The target is a cell wall hydrolase from Glaesserella parasuis.

Target sequence: MQNISFTEQILYHAKRSEPHESCGFVVSKGGELRYFPCENVAVDPINHFEISPDDWIRAESVGEIVAVVHSHPDSENEKGLPYLSTADRECQVRLNLPFWLACSGKLQKFRPI

Starting minibinder sequence: SKEELVKIIEDFLENIKKALPGYEEAPEVFLEKVRNGEDAEKIYEKIVRVYGMIPELIEQFEKDAEKILAEMAAQ

Folding the sequences together gives this model.
Amino acid sequence: MQNISFTEQILYHAKRSEPHESCGFVVSKGGELRYFPCENVAVDPINHFEISPDDWIRAESVGEIVAVVHSHPDSENEKGLPYLSTADRECQVRLNLPFWLACSGKLQKFRPI
Amino acid sequence: SKEELVKIIEDFLENIKKALPGYEEAPEVFLEKVRNGEDAEKIYEKIVRVYGMIPELIEQFEKDAEKILAEMAAQ
């Protein structure tokens, strides 16, 4: 665990969370980026993600939040969609933060519009 | 007034603690900021941001606070 990069930690969390969407934050402390994994508290965690306000506060105690991260898991019949949904974009507008998306073993970064 | 905004913030935070046991950490952090005399407008902005992934929890709170903020800006 200590010897893997923070981006590998994101992808590991996404994989082990399947079939649920994983979520968390990228935080910056002393110029170093770290992954803060969060529990997905959505009512329907297969199709949606939500991070509790408590986890937001806990992540901020570690460092500056620089991105929200979530995953789109694969299913038996199709790959996860490699783009932000309309709902994801609406959330991103409210938060005014980059969103990183873990999908099919790859990590994509989306800046706020 | 700022006093009205503080009261609305305090009431919201106490209601969240009662309504959502087990999710009391965020409201306690904000209540501490209120007790320390931090700027109520800044506390409000932070609450809206922190609860931004679950906006239905703050819908009425936002309506009440924005009305007061608009009245303050008109003065």

All structures and all shifts in binding described here are computational predictions, and none has been checked by experiment.

## Step 1: Phe30Val

The binder change Phe30Val is predicted to diminish binding sharply, so the starting design remains the template, the best design so far. Phe30, in helix 2, rests against target Ile57, whereas the variant yields no reliable model of the complex. Valine is also hydrophobic, but may be too short to reach this partner.

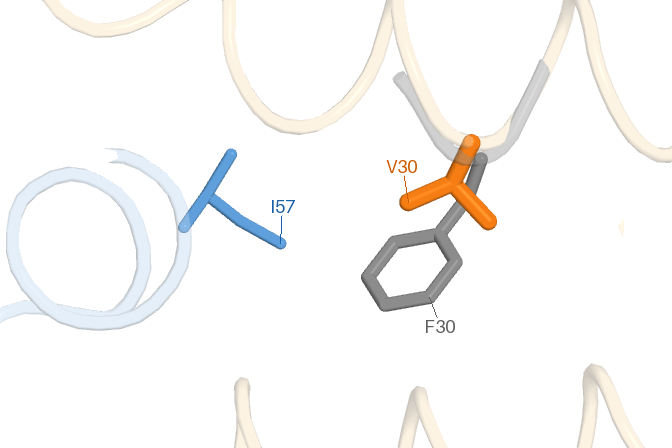
Phe30Val overlaid on the template near target Ile57, with the old side chain gray, the new one orange and target residues blue. Dashes in these pictures mark polar contacts in a single prediction; the text goes by what most predictions agree on, which may be fewer bonds.

## Step 2: Phe30Leu

At the same position, Phe30Leu is predicted to boost binding. Leucine keeps the contact with target Ile57. Elsewhere, binder Ile54 now meets target Pro53, binder Met53 loses target Val68, and binder Glu56 no longer lies near the like charge of target Glu50. Longer than valine and smaller than phenylalanine, leucine may preserve the hydrophobic contact while letting the binder settle differently. Leu30 enters the template.

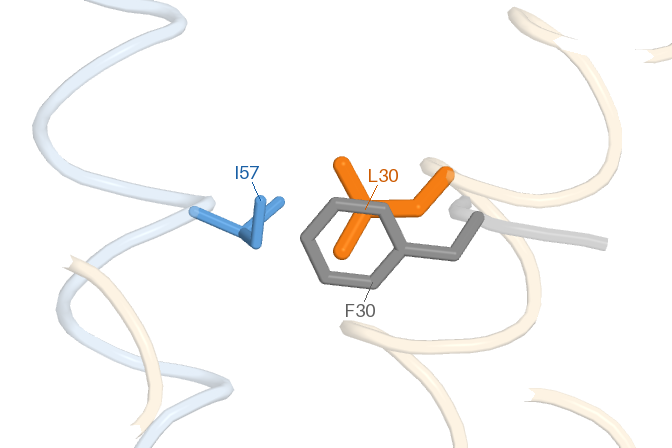
Phe30Leu beside target Ile57.

## Step 3: Ala26Leu and Leu30Lys

Together, Ala26Leu and Leu30Lys are expected to hurt badly, and neither is kept. In the template, both helix 2 residues touch target Ile57, and Ala26 also lies against target Pro53 and hydrogen bonds through its backbone to target Asp54. The variant cannot be placed with confidence. Crowding at position 26 or a charge against a hydrophobic surface could be responsible, but this step cannot separate them.

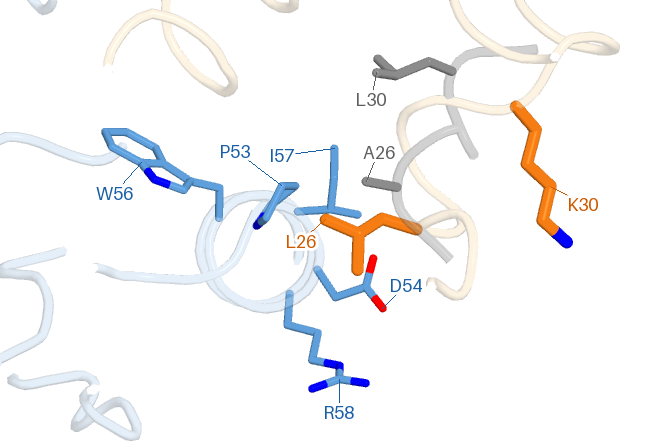
Ala26Leu and Leu30Lys overlaid on the template near target Pro53, Asp54 and Ile57.

## Step 4: Glu25Gly

Glu25Gly is predicted to be strongly deleterious, leaving the template unchanged. Binder Glu25, in helix 2, forms a salt bridge with target Arg58. It also contacts target Asp54, despite their like charges, and makes a backbone hydrogen bond to it. With glycine, no dependable complex emerges. Removing the side chain rules out the salt bridge and may also loosen the helix.

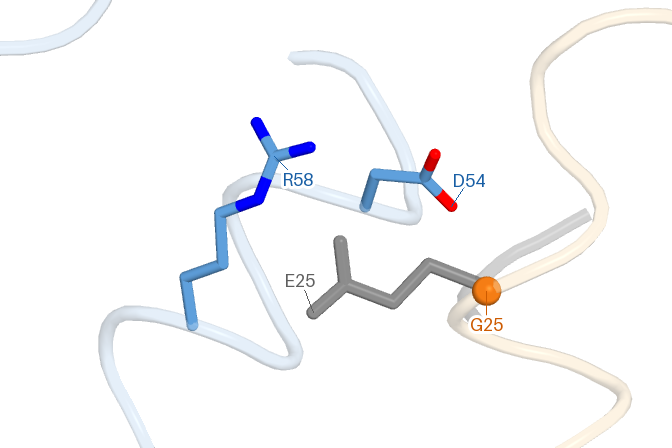
Glu25Gly overlaid on the template near target Asp54 and Arg58.

## Step 5: Glu25Ile

The change Glu25Ile is expected to hurt, though less than glycine does, and is set aside. Isoleucine retains the backbone hydrogen bond and the contact with target Asp54, without the repulsion, but loses target Arg58. Binder Arg49 gains a hydrogen bond to the backbone of target Asn96. The salt bridge appears to be worth more than these compensations.

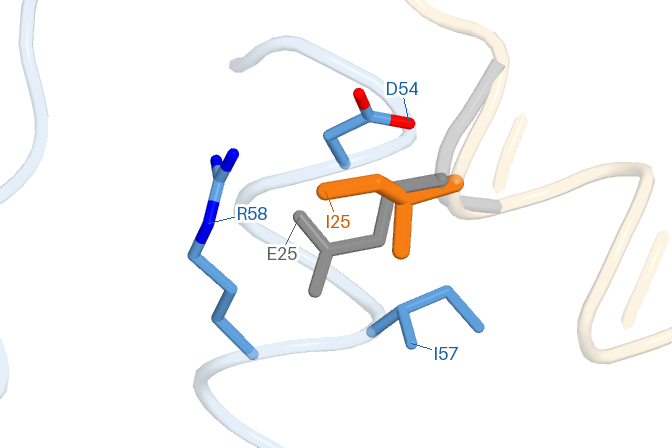
Glu25Ile with target Asp54, Ile57 and Arg58.

## Step 6: Glu25Trp

With Glu25Trp, binding is predicted to diminish greatly, and the template stands. The model gives no trustworthy arrangement of the two proteins. Tryptophan offers a broad surface but no negative charge for target Arg58, which suggests that bulk cannot replace the glutamate's ion pair.

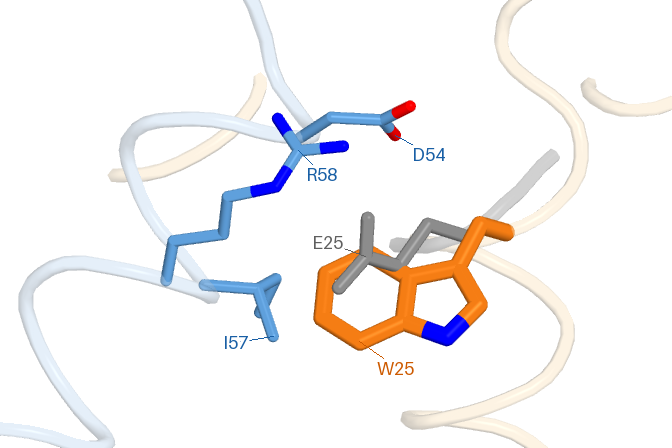
Glu25Trp with target Asp54, Ile57 and Arg58.

## Step 7: Gly22Pro and Ala26Ile

Pairing Gly22Pro with Ala26Ile is predicted to be highly deleterious, and both are dropped. Binder Gly22, in the loop before helix 2, only grazes target Asp54, while Ala26 sits against target Pro53 and Ile57. The variant's placement is uncertain. Proline could distort the loop and isoleucine could crowd the interface, but neither effect is isolated.

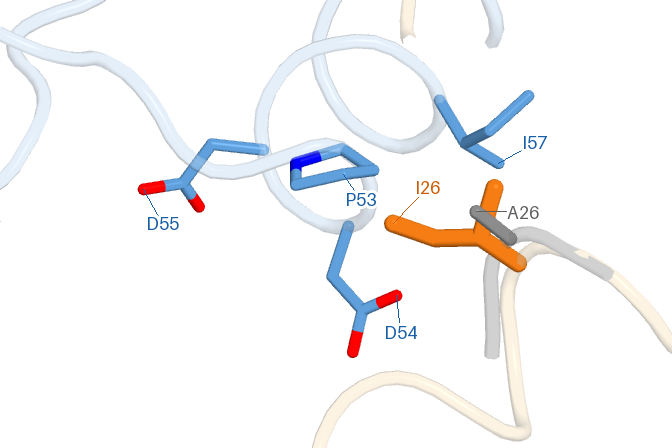
Ala26Ile overlaid on the template near target Pro53, Asp54, Asp55 and Ile57.

## Step 8: Arg49Val

Arg49Val is expected to hurt substantially, so arginine stays. In the template this helix 3 residue only brushes target Trp56, Leu95 and Leu97, and the variant has no well-defined bound structure. Such light contacts do not explain so large an effect. The lost charge or valine's lower helix propensity may contribute.

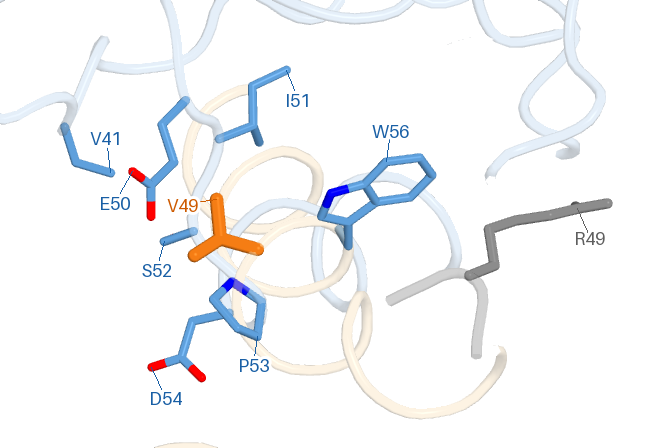
Arg49Val overlaid on the template, with target residues including Pro53 and Trp56.

## Step 9: Glu25Gly and Lys46Arg

Combining Glu25Gly and Lys46Arg is predicted to diminish binding markedly, and the template is retained. In helix 3, Arg46 preserves the salt bridge that lysine makes with target Glu60. Gly25, however, loses target Arg58 and keeps only a faint contact with target Asp54. Since Glu25Gly fares poorly alone, it is the likely cause, and arginine does not rescue it.

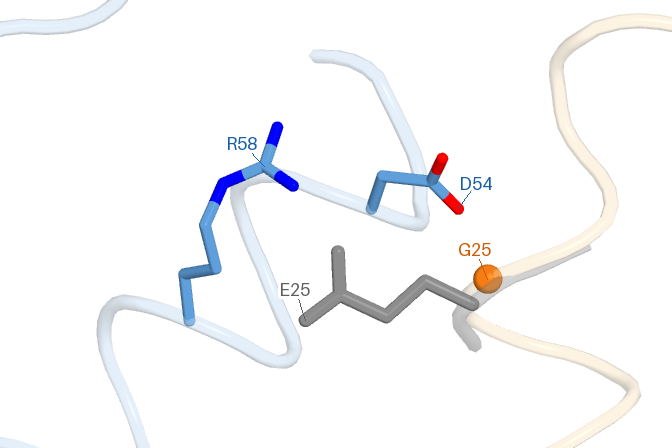
Glu25Gly with target Asp54 and Arg58.

## Step 10: Val50Ile and Met53Ile

The pair Val50Ile and Met53Ile is expected to hurt severely and is not adopted. In helix 3, Ile50 keeps valine's contacts with target Pro53 and Trp56 and adds Ile57. In the following loop, Met53 nestles among target Phe49, Glu50, Ile51, Cys91 and Leu95, whereas Ile53 merely skims target Arg94.

Binder Ile54 also loses target Pro53 and binder Pro55 loses target Arg94, although binder Tyr23 gains target Pro53. The pattern suggests that a short, branched side chain cannot match methionine's flexible reach, but neither change is tested alone.

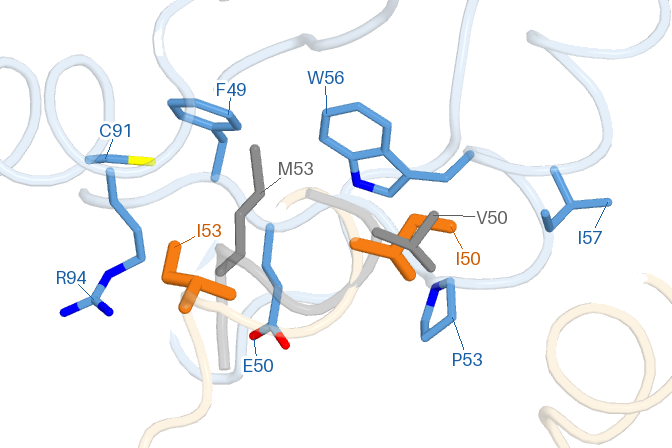
Met53Ile and Val50Ile with target residues including Phe49, Pro53, Trp56 and Arg94.

## Step 11: Ala26Leu

On its own, Ala26Leu is predicted to be strongly deleterious, and alanine remains. Its fit against target Pro53, Asp54 and Ile57 gives way to an unresolved complex. There is probably room for little more than a methyl group where the binder backbone approaches target Asp54. This change alone could account for step 3, leaving the effect of Leu30Lys unknown.

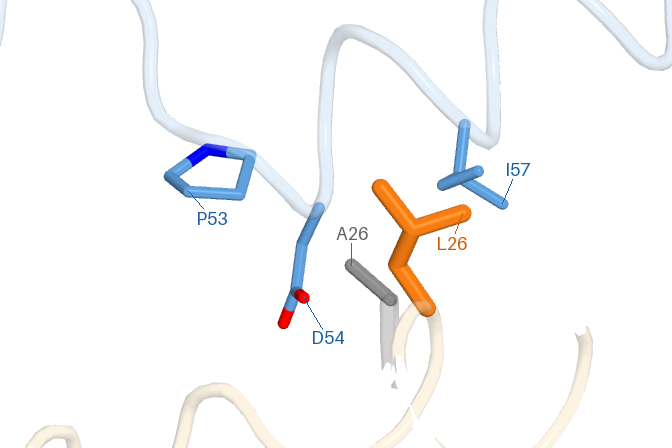
Ala26Leu overlaid on the template near target Pro53, Asp54 and Ile57.

## Step 12: Tyr23Thr

Tyr23Thr is predicted to diminish binding steeply and is discarded. From the loop before helix 2, Tyr23 leans on target Ser52 and Asp54. With threonine, the binder finds no convincing position. Both residues carry a hydroxyl group, so the reach and flat surface of the aromatic ring are probably what matter.

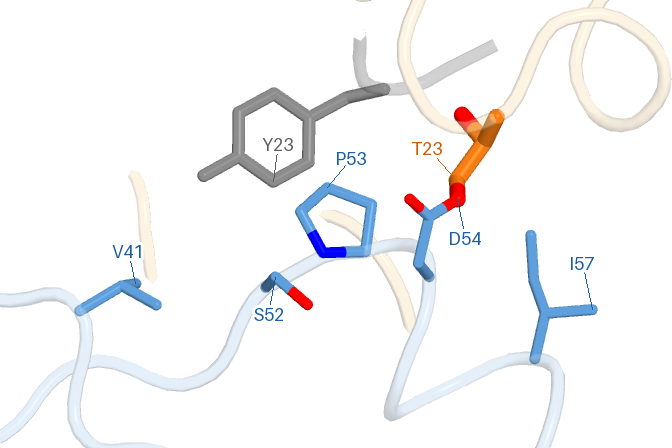
Tyr23Thr with target residues including Ser52, Pro53 and Asp54.

## Step 13: Val50Glu

The change Val50Glu is expected to hurt greatly, so the template keeps valine. Binder Val50 lies against the rings of target Pro53 and Trp56, and the variant gives no reliable complex. Burying a carboxylate on this nonpolar surface would probably strip away its water without supplying a charged partner.

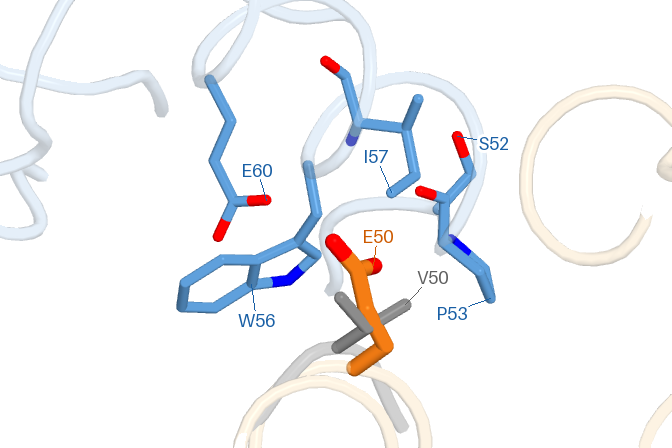
Val50Glu overlaid on the template near target Pro53, Trp56, Ile57 and Glu60.

## Step 14: Glu25Asp

Glu25Asp is predicted to be highly deleterious and is not carried forward. Aspartate keeps the backbone hydrogen bond and contact with target Asp54, along with the repulsion, but no longer pairs with target Arg58. One methylene shorter, it seems to pay the cost of a negative charge without the reward. That may explain why it fares worse than uncharged isoleucine.

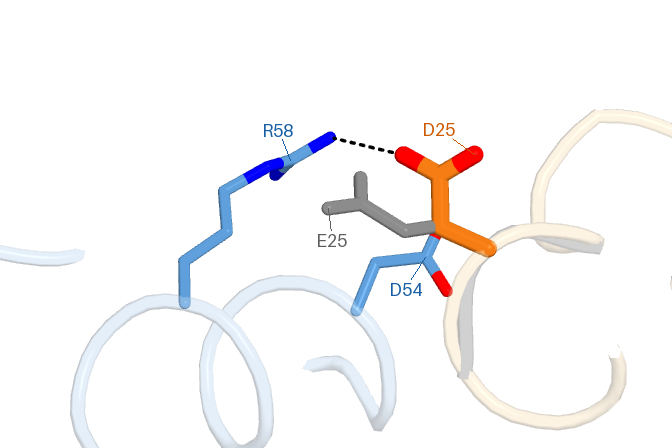
Glu25Asp with target Asp54 and Arg58.

## Step 15: Ala26Tyr and Arg49Glu

When Ala26Tyr accompanies Arg49Glu, binding is predicted to diminish sharply, and the template holds. No credible bound structure is obtained. Tyrosine probably overfills alanine's space beside target Pro53 and Ile57, while glutamate reverses the charge near target Trp56, Leu95 and Leu97. Either or both could be responsible.

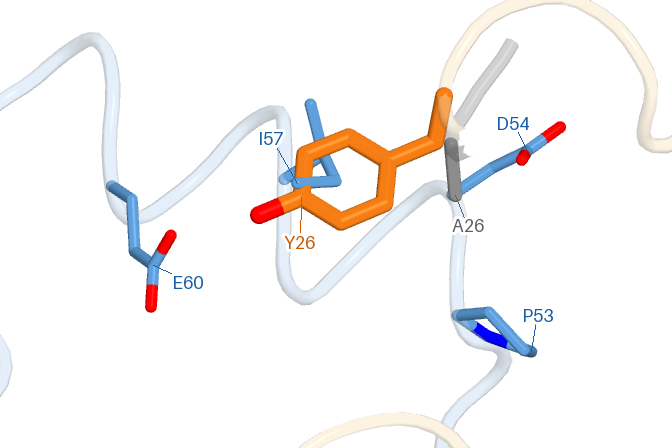
Ala26Tyr overlaid on the template near target Pro53, Asp54, Ile57 and Glu60.

## Step 16: Glu24Pro

Glu24Pro is expected to help, and it joins the template. Both old and new residues, at the start of helix 2, make only glancing contact with target Asp54. Elsewhere, binder Tyr23 gains target Pro53 as binder Ile54 loses it, and binder Arg49 hydrogen bonds to the backbone of target Asn96. The benefit may be indirect: proline suits the first turn of a helix, and the change removes a negative charge near target Asp54.

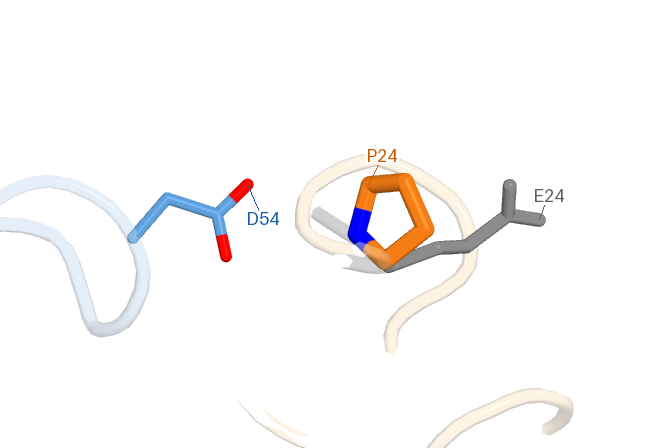
Glu24Pro beside target Asp54.

## Step 17: Arg49Glu

Taken alone, Arg49Glu is predicted to be severely deleterious, and arginine is kept. In the current template, Arg49 hydrogen bonds to the backbones of target Leu95 and Asn96 and rests on target Leu97. The variant cannot be positioned reliably. Glutamate, like valine, has no side-chain donor for backbone carbonyls, and it may also be repelled by target Glu60.

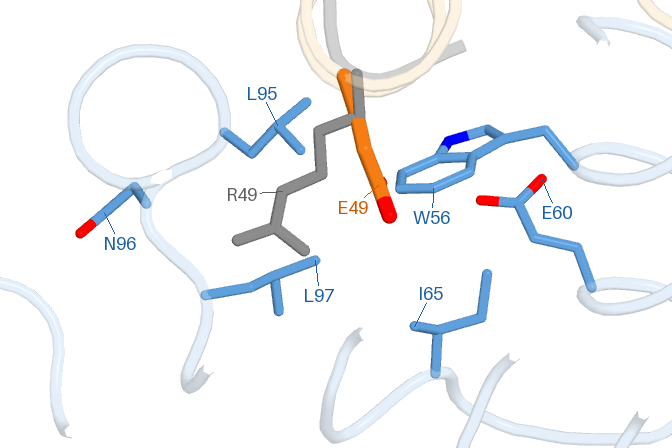
Arg49Glu overlaid on the template near target Glu60, Leu95, Asn96 and Leu97.

## Step 18: Ala40Pro and Ile54Gln

Ala40Pro and Ile54Gln together are predicted to be beneficial, and both enter the template. Position 40, in helix 3, has no persistent target contact before or after. In the loop, Ile54 scarcely reaches target Glu50, whereas Gln54 hydrogen bonds to it and to the backbone of target Ile51, and touches target Pro53. An amide can both donate and accept hydrogen bonds, making glutamine a plausible contributor, but its effect is not separated from that of Pro40.

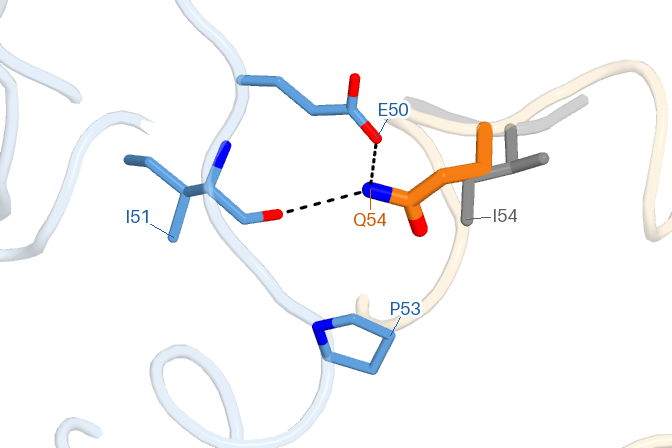
Ile54Gln with target Glu50, Ile51 and Pro53.

## Step 19: Ile68Val

Ile68Val is predicted to be roughly neutral, and the template keeps isoleucine. Neither residue at this helix 4 position makes lasting contact with the target, so trimming one carbon presumably leaves the interface undisturbed.

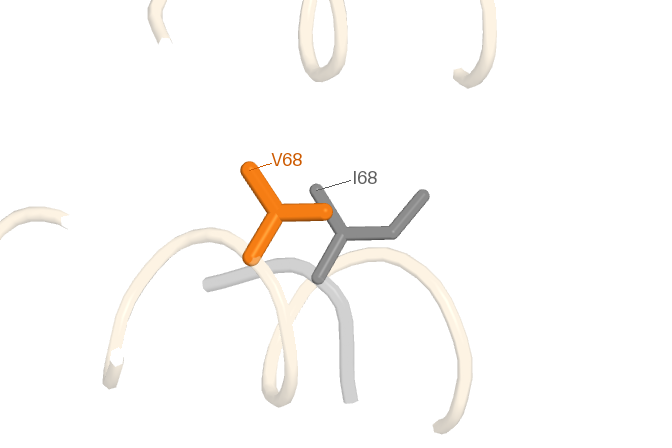
Ile68Val, with no target residue close enough to be drawn.

## The resulting design

The best design is the template from step 18, carrying Glu24Pro, Phe30Leu, Ala40Pro and Ile54Gln. It is predicted to bind far better than the starting design, and its interface is modelled with confidence.

Final sequence: SKEELVKIIEDFLENIKKALPGYPEAPEVLLEKVRNGEDPEKIYEKIVRVYGMQPELIEQFEKDAEKILAEMAAQ

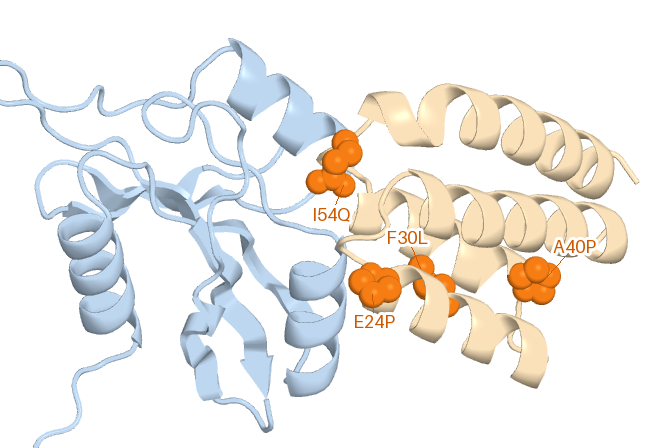
The final complex, with the target pale blue, the binder pale orange and side chains that differ from the start as orange spheres.

## What this target wants

The predictions favor closely fitted hydrophobic side chains over target Pro53, Trp56 and Ile57. The binder supplies an aromatic Tyr23, a small Ala26 and a medium-sized Leu30, together with Val29, Val50 and Tyr51. Nearby, the flexible binder Met53 reaches target Phe49, Ile51 and Cys91.

Around this patch, the favored polar residues have both the chemistry and the length to meet their partners. Binder Glu25 pairs with target Arg58, binder Lys46 with target Glu60, and binder Gln54 with target Glu50 and the Ile51 backbone. Arginine is preferred at binder position 49, against target Trp56 and Leu97, although its hydrogen bonds vary between models. Proline is favored at the start of helix 2.

The predictions argue against adding bulk at binder position 26, shortening or neutralizing Glu25, shrinking position 23 to threonine or 30 to valine, and placing a negative charge at 49 or 50.